Interviewer: The target is a HIT-like protein from Acidithrix, possibly a single domain of it.

Target sequence: MGYIIYQDLETTAFLDRSPVVKGHVLVVPNAHILEKTKCDPQTLGSLVVVVKKVAQCQRAALKASGNLIFNNNVIGQSVAHLHFHVVPRSNHDGYRASSSPSLKYESQQQMQYYREILGASI

Starting minibinder: MIIITVPKGNFKEFVAAMVLMYLNYMRALENGDDDDAEVIIEVDEEEDDDDDDEELRELVRELLEQ

Predicted structure:
Amino acid sequence: MGYIIYQDLETTAFLDRSPVVKGHVLVVPNAHILEKTKCDPQTLGSLVVVVKKVAQCQRAALKASGNLIFNNNVIGQSVAHLHFHVVPRSNHDGYRASSSPSLKYESQQQMQYYREILGASI
Amino acid sequence: MIIITVPKGNFKEFVAAMVLMYLNYMRALENGDDDDAEVIIEVDEEEDDDDDDEELRELVRELLEQ
Repeated sequence: MGYIIYQDLETTAFLDRSPVVKGHVLVVPNAHILEKTKCDPQTLGSLVVVVKKVAQCQRAALKASGNLIFNNNVIGQSVAHLHFHVVPRSNHDGYRASSSPSLKYESQQQMQYYREILGASI
Repeated sequence: MIIITVPKGNFKEFVAAMVLMYLNYMRALENGDDDDAEVIIEVDEEEDDDDDDEELRELVRELLEQ
């Protein structure tokens, strides 16, 4: 996937292509959790660490005033994969997770810019 | 929908909220029921603590194993 901002042995963070807010990041385990099997504590710990780093990075690089973090419910036909959504917030942006439409980046260059500034800060 | 607001500097509350969100996701997955309330975390926090990573991992483990 072309817009990875962080990756280690256990966890990958990358830009959402249809973001709620530009700079919207997805954090996932590298090992796909394909069934109703719980993450081991080390794997969840690694995910939480990366989510924290991404949130801090969004504040520092994008001047976000805060973050929204959520996980979507299981989708019926697809194999469910654990995804943490980390969304940068600014004052009065009007975002609500359940009702906000997704956006699109204005160009690949804009999306690459977000990848670069978030990746450099993490 | 369950919204948890994590105050500035409340590292333990952030970790607990993340674990709750994970457990809620797993419960929804097991039930096949997507009416379960989503857990949404609002973070207004600024922490630059390197030691927090190891303490964070430990707290996640403790919360998952209780």

Designer: Every structure and outcome here comes from computational prediction, not from measurement.

Interviewer: What does Glu30→Tyr + Asp48→His do to the binder?

Designer: The modelled interface is about as good as before. Tyr30, on the first helix, only grazes the target's Lys36 and Lys38, while loop residue His48 brushes target Gln56 as the aspartate did. Neither replacement is kept.

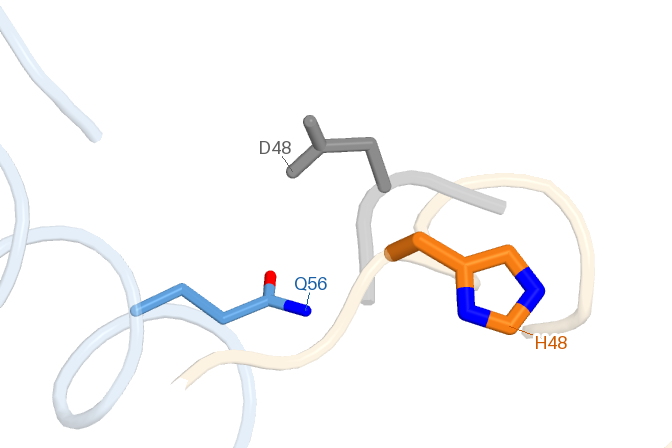
Asp48→His near target Gln56, with the old side chain gray, the new one orange and target residues blue. The close-ups each come from a single predicted structure, whose polar contacts are dashed; some don't hold up in repeat predictions, and the text doesn't count them.

Interviewer: And Asp48→Asn alone?

Designer: Predicted binding holds level, and the parent sequence stays. Asparagine keeps the faint contact with target Gln56, so the charge seems dispensable at this stage.

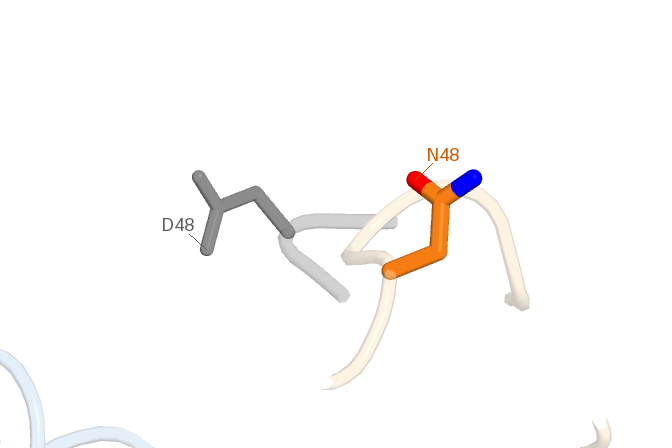
Asp48→Asn, with the old binder laid onto the new pose and no target residue close enough to draw.

Interviewer: What about Asp36→Pro + Ile41→Arg + Val43→Ala + Leu64→Lys?

Designer: This variant badly underperforms in silico, with no reliable pose. Ile41 and Val43, on the binder's second strand, made backbone hydrogen bonds to target Ile69 and Asn67. Leu64, on the second helix, lay against target Pro41 and Leu44, while loop residue Asp36 had no stable partner. Adding charge at hydrophobic positions may be responsible, but no replacement is isolated.

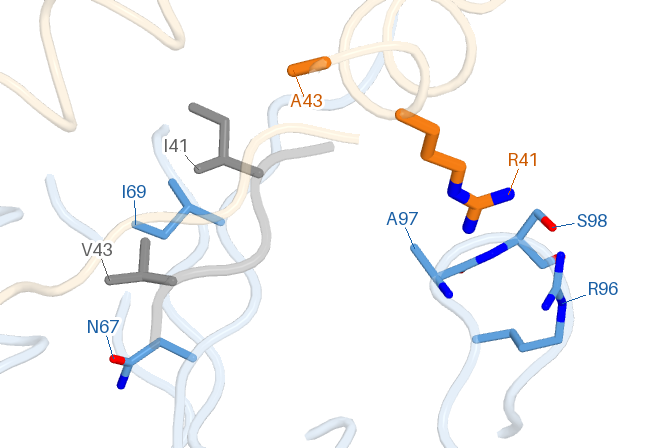
Ile41→Arg + Val43→Ala laid onto the earlier pose, near target Asn67, Ile69 and Arg96.

Interviewer: How does Phe14→Lys + Glu42→Ile fare?

Designer: It is predicted to bind far more weakly, and its placement is uncertain. Phe14, on the first helix, rested against target Lys52, and strand residue Glu42 against target Leu68. Putting a lysine beside another lysine could cause repulsion, though either replacement may contribute.

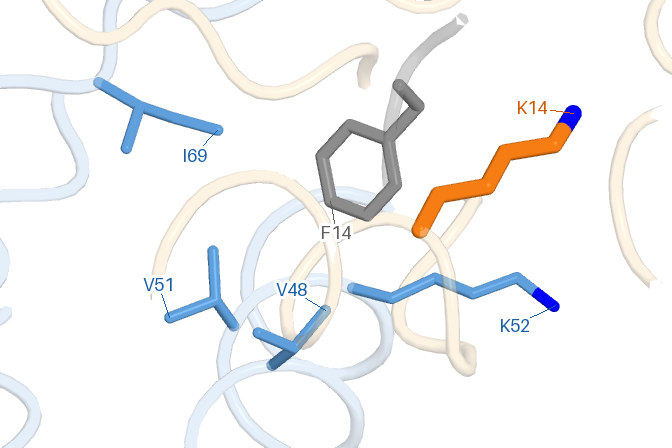
Phe14→Lys laid onto the earlier pose, beside target Val48, Val51, Lys52 and Ile69.

Interviewer: What happens with Ile40→Glu + Leu56→Met?

Designer: The modelled interface improves, and this becomes the parent sequence. Strand position 40 trades packing against target Leu68 and Phe70 for a salt bridge to target Arg89. On the second helix, Met56 keeps target Val49 and reaches Lys52 instead of Val48. Charge pairing and a flexible side chain plausibly suit these sites, but their contributions can't be separated.

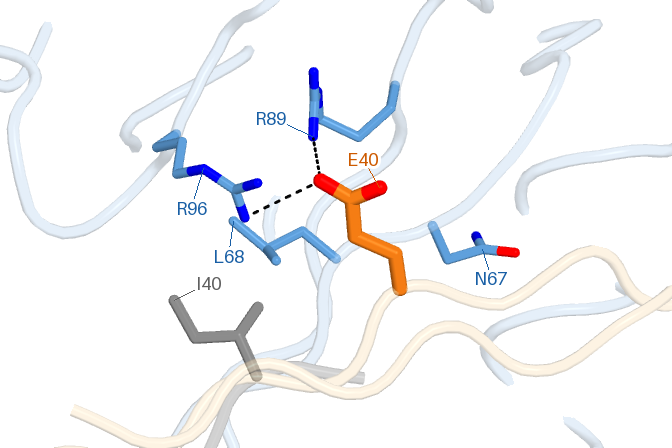
Ile40→Glu near target Leu68 and Arg89, with the old binder laid onto the new pose.

Interviewer: And Asp35→Ser + Asp53→Glu?

Designer: They make no real difference in silico and are set aside. Loop residue 35 loses its backbone hydrogen bond to target Asn73. On the second helix, Glu53 preserves the aspartate's contact with target Val49 and salt bridge to Lys53.

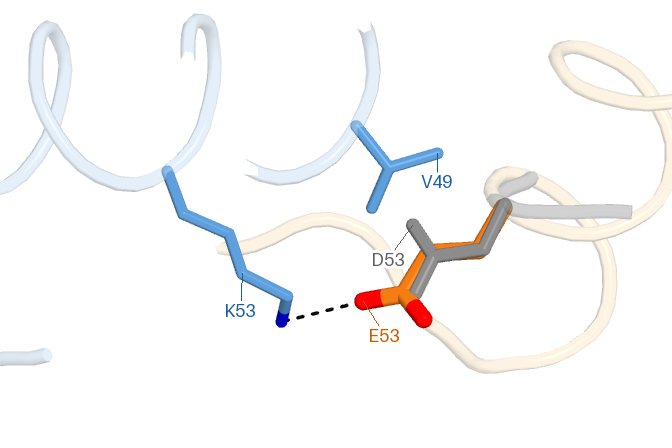
Asp53→Glu beside target Val49 and Lys53.

Interviewer: What comes of Phe14→Asn + Met18→Ser?

Designer: The pair is expected to hurt severely, leaving no dependable pose. These first-helix residues together covered the target's Val48, Val51, Lys52, Ile69 and Phe84. Smaller, polar side chains probably leave that largely hydrophobic patch unfilled.

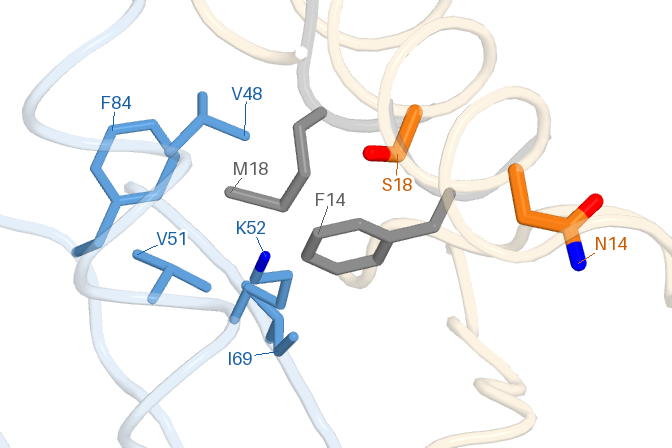
Phe14→Asn + Met18→Ser, with target Val48, Val51, Lys52, Ile69 and Phe84.

Interviewer: How about Ile3→Leu + Met18→Leu + Asp36→Pro + Val43→Ile?

Designer: Predicted binding is essentially unchanged, so none carries forward. Leu18 retains target Val48, Val51 and Ile69 but loses Phe84, which binder Tyr22 picks up. Ile43 gains packing against target Ala55 and Gln56 and a backbone hydrogen bond to Arg59. Pro36 gives up a hydrogen bond to target Asn73, and Leu3, on the first strand, skims target Leu68. Gains and losses may cancel.

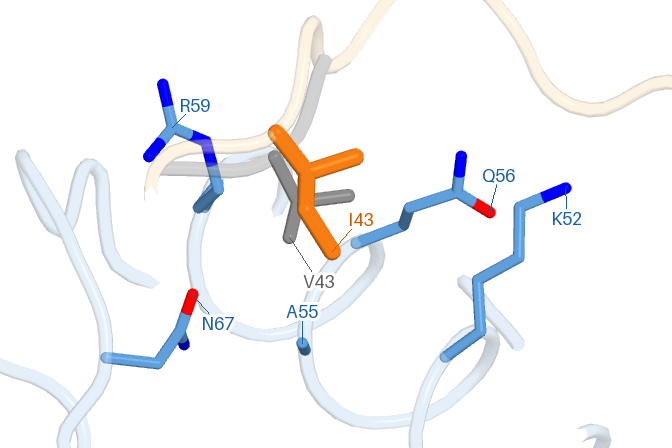
Val43→Ile near target Ala55, Gln56, Arg59 and Asn67.

Interviewer: What does Ala37→Gly + Asp51→Met give?

Designer: It performs on a par with the parent sequence in silico and isn't kept. Both are loop positions. Gly37, like the alanine, only brushes target Ile69, Phe70 and Asn71. Met51 grazes target Lys52, where the aspartate had no lasting contact.

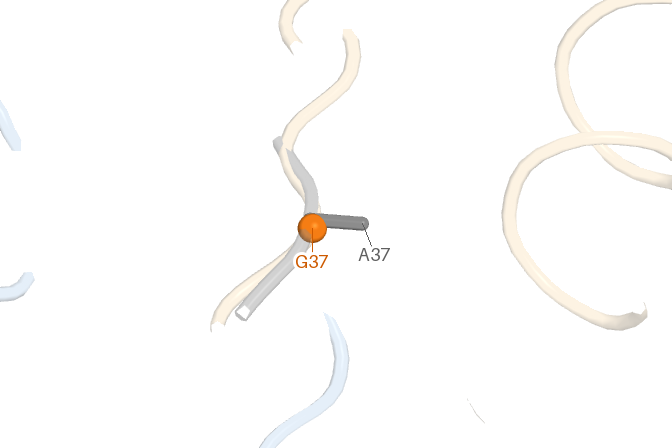
Ala37→Gly, with no target residue near enough to draw.

Interviewer: And Glu46→Val + Val60→Thr?

Designer: The modelled interface neither improves nor deteriorates, so the parent sequence stands. Loop position 46 exchanges a faint contact with target Gln56 for packing against Lys52. On the second helix, threonine, shaped like valine but more polar, keeps target Leu44 and Gly45 but loses Val48.

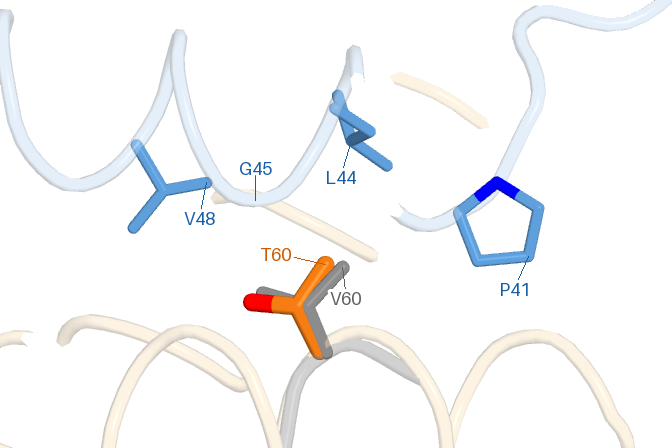
Val60→Thr beside target Pro41, Leu44, Gly45 and Val48.

Interviewer: What about Lys8→Ala + Asp35→Ser + Asp53→Glu + Glu65→Lys?

Designer: This variant is predicted to bind more tightly and becomes the parent sequence. Loop residue Lys8 sat near target Arg59, and alanine removes that like-charge encounter. Ser35 and Lys65 have no stable partners, and Glu53 keeps the salt bridge to target Lys53. Binder Glu45 gains a backbone hydrogen bond to target Ser65. Since the replacements at 35 and 53 were neutral as a pair, relieved repulsion is a plausible explanation, though Lys8→Ala isn't isolated.

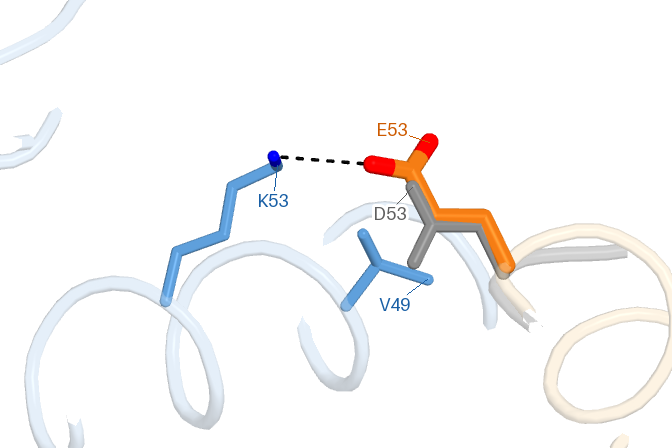
Asp53→Glu with target Val49 and Lys53.

Interviewer: What does Val39→Ile do?

Designer: It outperforms the parent sequence in silico and is carried forward. Either side chain at this strand position only grazes target Phe70, and binder Arg57 loses contact with target Gly45. The contacts don't explain the gain.

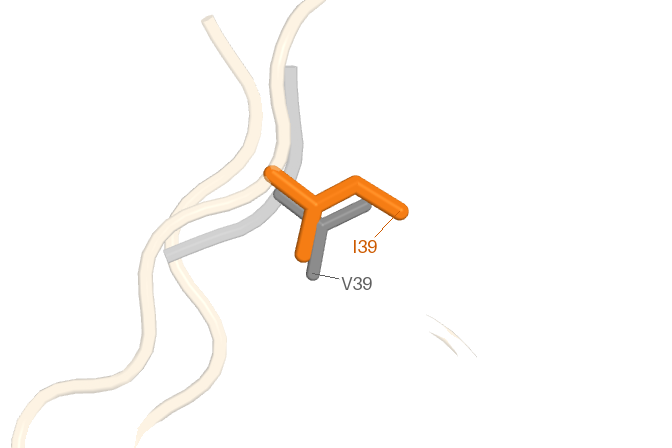
Val39→Ile, with no target residue within drawing distance.

Interviewer: And Ile41→Val?

Designer: It is predicted to impair binding greatly. The backbone hydrogen bond from position 41 moves from target Ile69 to Asn67, while binder Met21 loses target Ile69 and binder Glu40 loses target Phe70. The strand appears to slip along its partner, suggesting that isoleucine's shape helps hold the alignment.

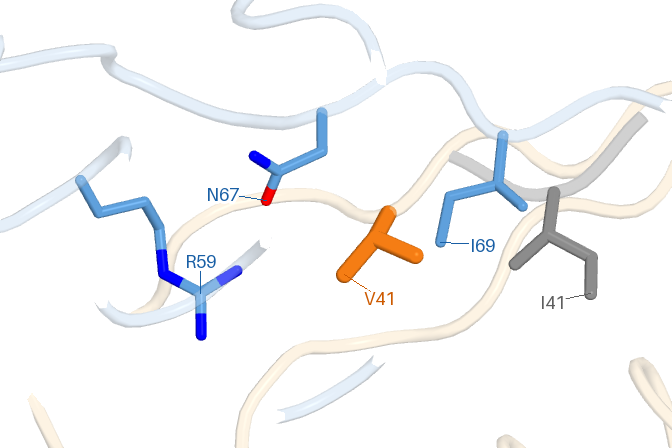
Ile41→Val near target Arg59, Asn67 and Ile69, with the old binder laid onto the new pose.

Interviewer: How does Phe11→Tyr + Tyr25→Ala + Leu29→Trp + Ile41→Leu fare?

Designer: The modelled interface deteriorates. On the first helix, Tyr11 loosens the packing against target Lys52, Ala25 loses target Asn73 and Leu82 and hardly reaches Asn71, and Trp29 only skims target Lys36 and Asn73. Leu41 shifts its backbone bond to target Asn67, as valine did. Lost packing and strand slippage could both contribute.

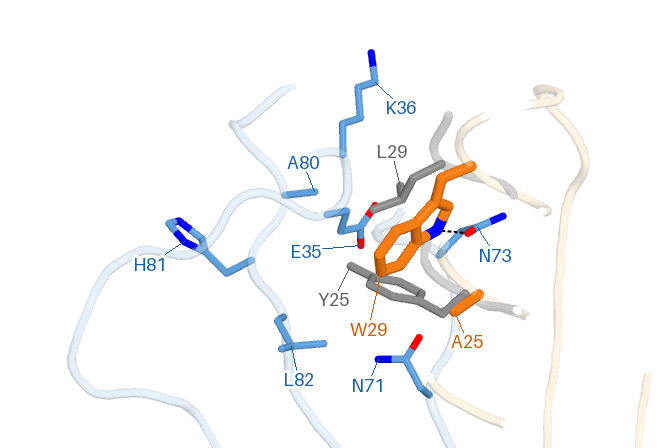
Tyr25→Ala + Leu29→Trp near target Lys36, Asn71, Asn73 and Leu82.

Interviewer: What about Asp48→Glu + Asp51→Met?

Designer: The pair is predicted to bind more weakly. In this parent sequence, Asp48 forms a salt bridge with target Arg59, and Asp51 with target Lys52. Both vanish, as does the backbone bond from binder Ile41 to target Ile69. Earlier replacements at these positions may have been harmless because those bridges hadn't yet formed.

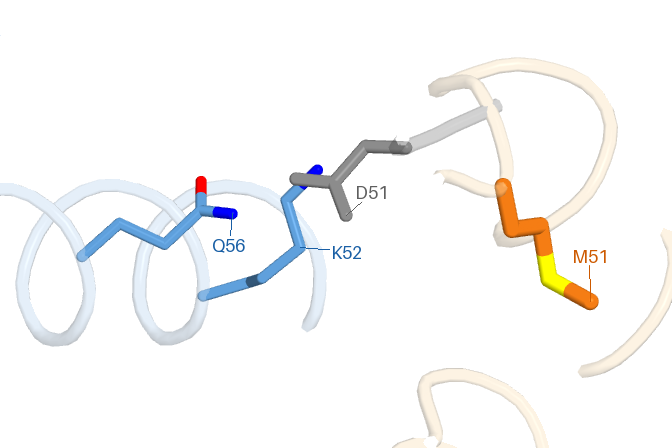
Asp51→Met near target Lys52 and Gln56.

Interviewer: And Tyr25→Leu?

Designer: It underperforms in silico. Leucine still meets target Asn71 and Asn73 but loses Leu82, and binder Glu45 lets go of target Ser65. The longer aromatic side chain seems better able to span this site.

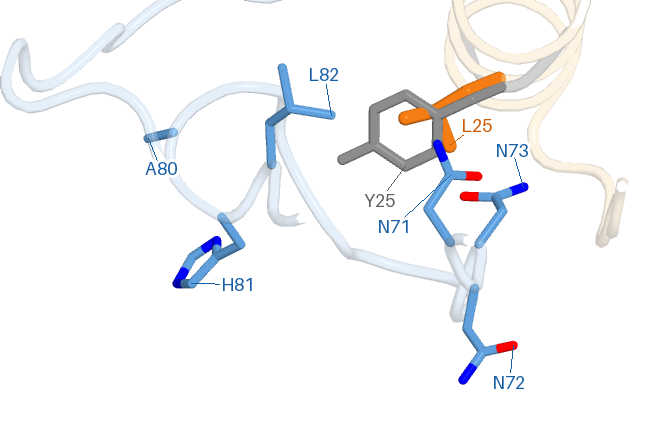
Tyr25→Leu beside target Asn71, Asn73 and Leu82.

Interviewer: What happens with Phe11→Asn + Ala28→Ile + Glu40→Asp + Glu53→Phe?

Designer: The variant is expected to hurt greatly, and no trustworthy pose emerges. Phe11 lay against target Lys52, and Ala28, on the same helix, brushed target Asn73 and Ile75. Glu40 by now touched target Phe70 and hydrogen-bonded to Ser98, which a shorter aspartate may not reach. Phenylalanine cannot replace Glu53's salt bridge to target Lys53. The blame can't be assigned to any one replacement.

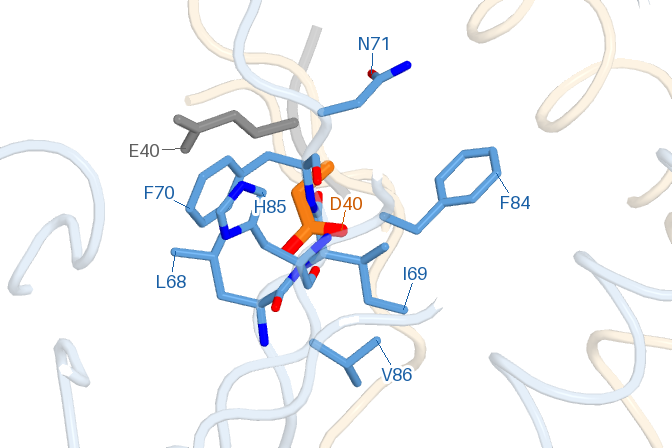
Glu40→Asp laid onto the earlier pose, near target Leu68, Ile69 and Phe70.

Interviewer: Which design is best overall?

Designer: The one carrying Lys8→Ala + Asp35→Ser + Val39→Ile + Ile40→Glu + Asp53→Glu + Leu56→Met + Glu65→Lys. It far outperforms the starting design in silico, with a confidently predicted interface.

Its sequence: MIIITVPAGNFKEFVAAMVLMYLNYMRALENGDDSDAEIEIEVDEEEDDDDDEEEMRELVRELLKQ

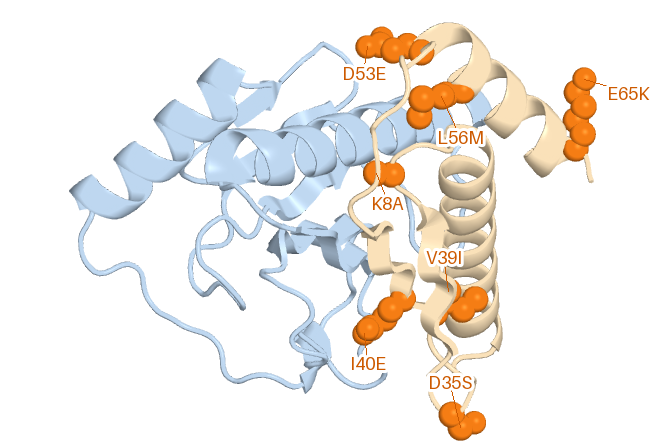
The final complex, with the target pale blue, the binder pale orange and side chains that differ from the start as orange spheres.

Interviewer: What does this target want from a binder?

Designer: The predictions favor large hydrophobic side chains on the first helix. Phe14, Met18 and Met21 cover the target's Val48, Val51, Ile69 and Phe84, while Tyr22 and Tyr25 reach target Leu82 and Phe11 meets target Lys52. On the second helix, Met56, Val60 and Leu64 follow the target's surface from Val49 back to Pro41.

They also favor a strand paired with target Asn67 and Ile69, with isoleucine at binder positions 39 and 41 and glutamate at 40. Around it, the binder's acidic Glu42, Asp48, Asp51 and Glu53 pair with target Arg89, Arg59, Lys52 and Lys53, respectively.

The predictions argue against small polar residues at 14 and 18 together, shrinking Tyr25, replacing Ile41 even conservatively, disrupting the loop's salt bridges and, more tentatively, placing positive charge near target Lys52 or Arg59.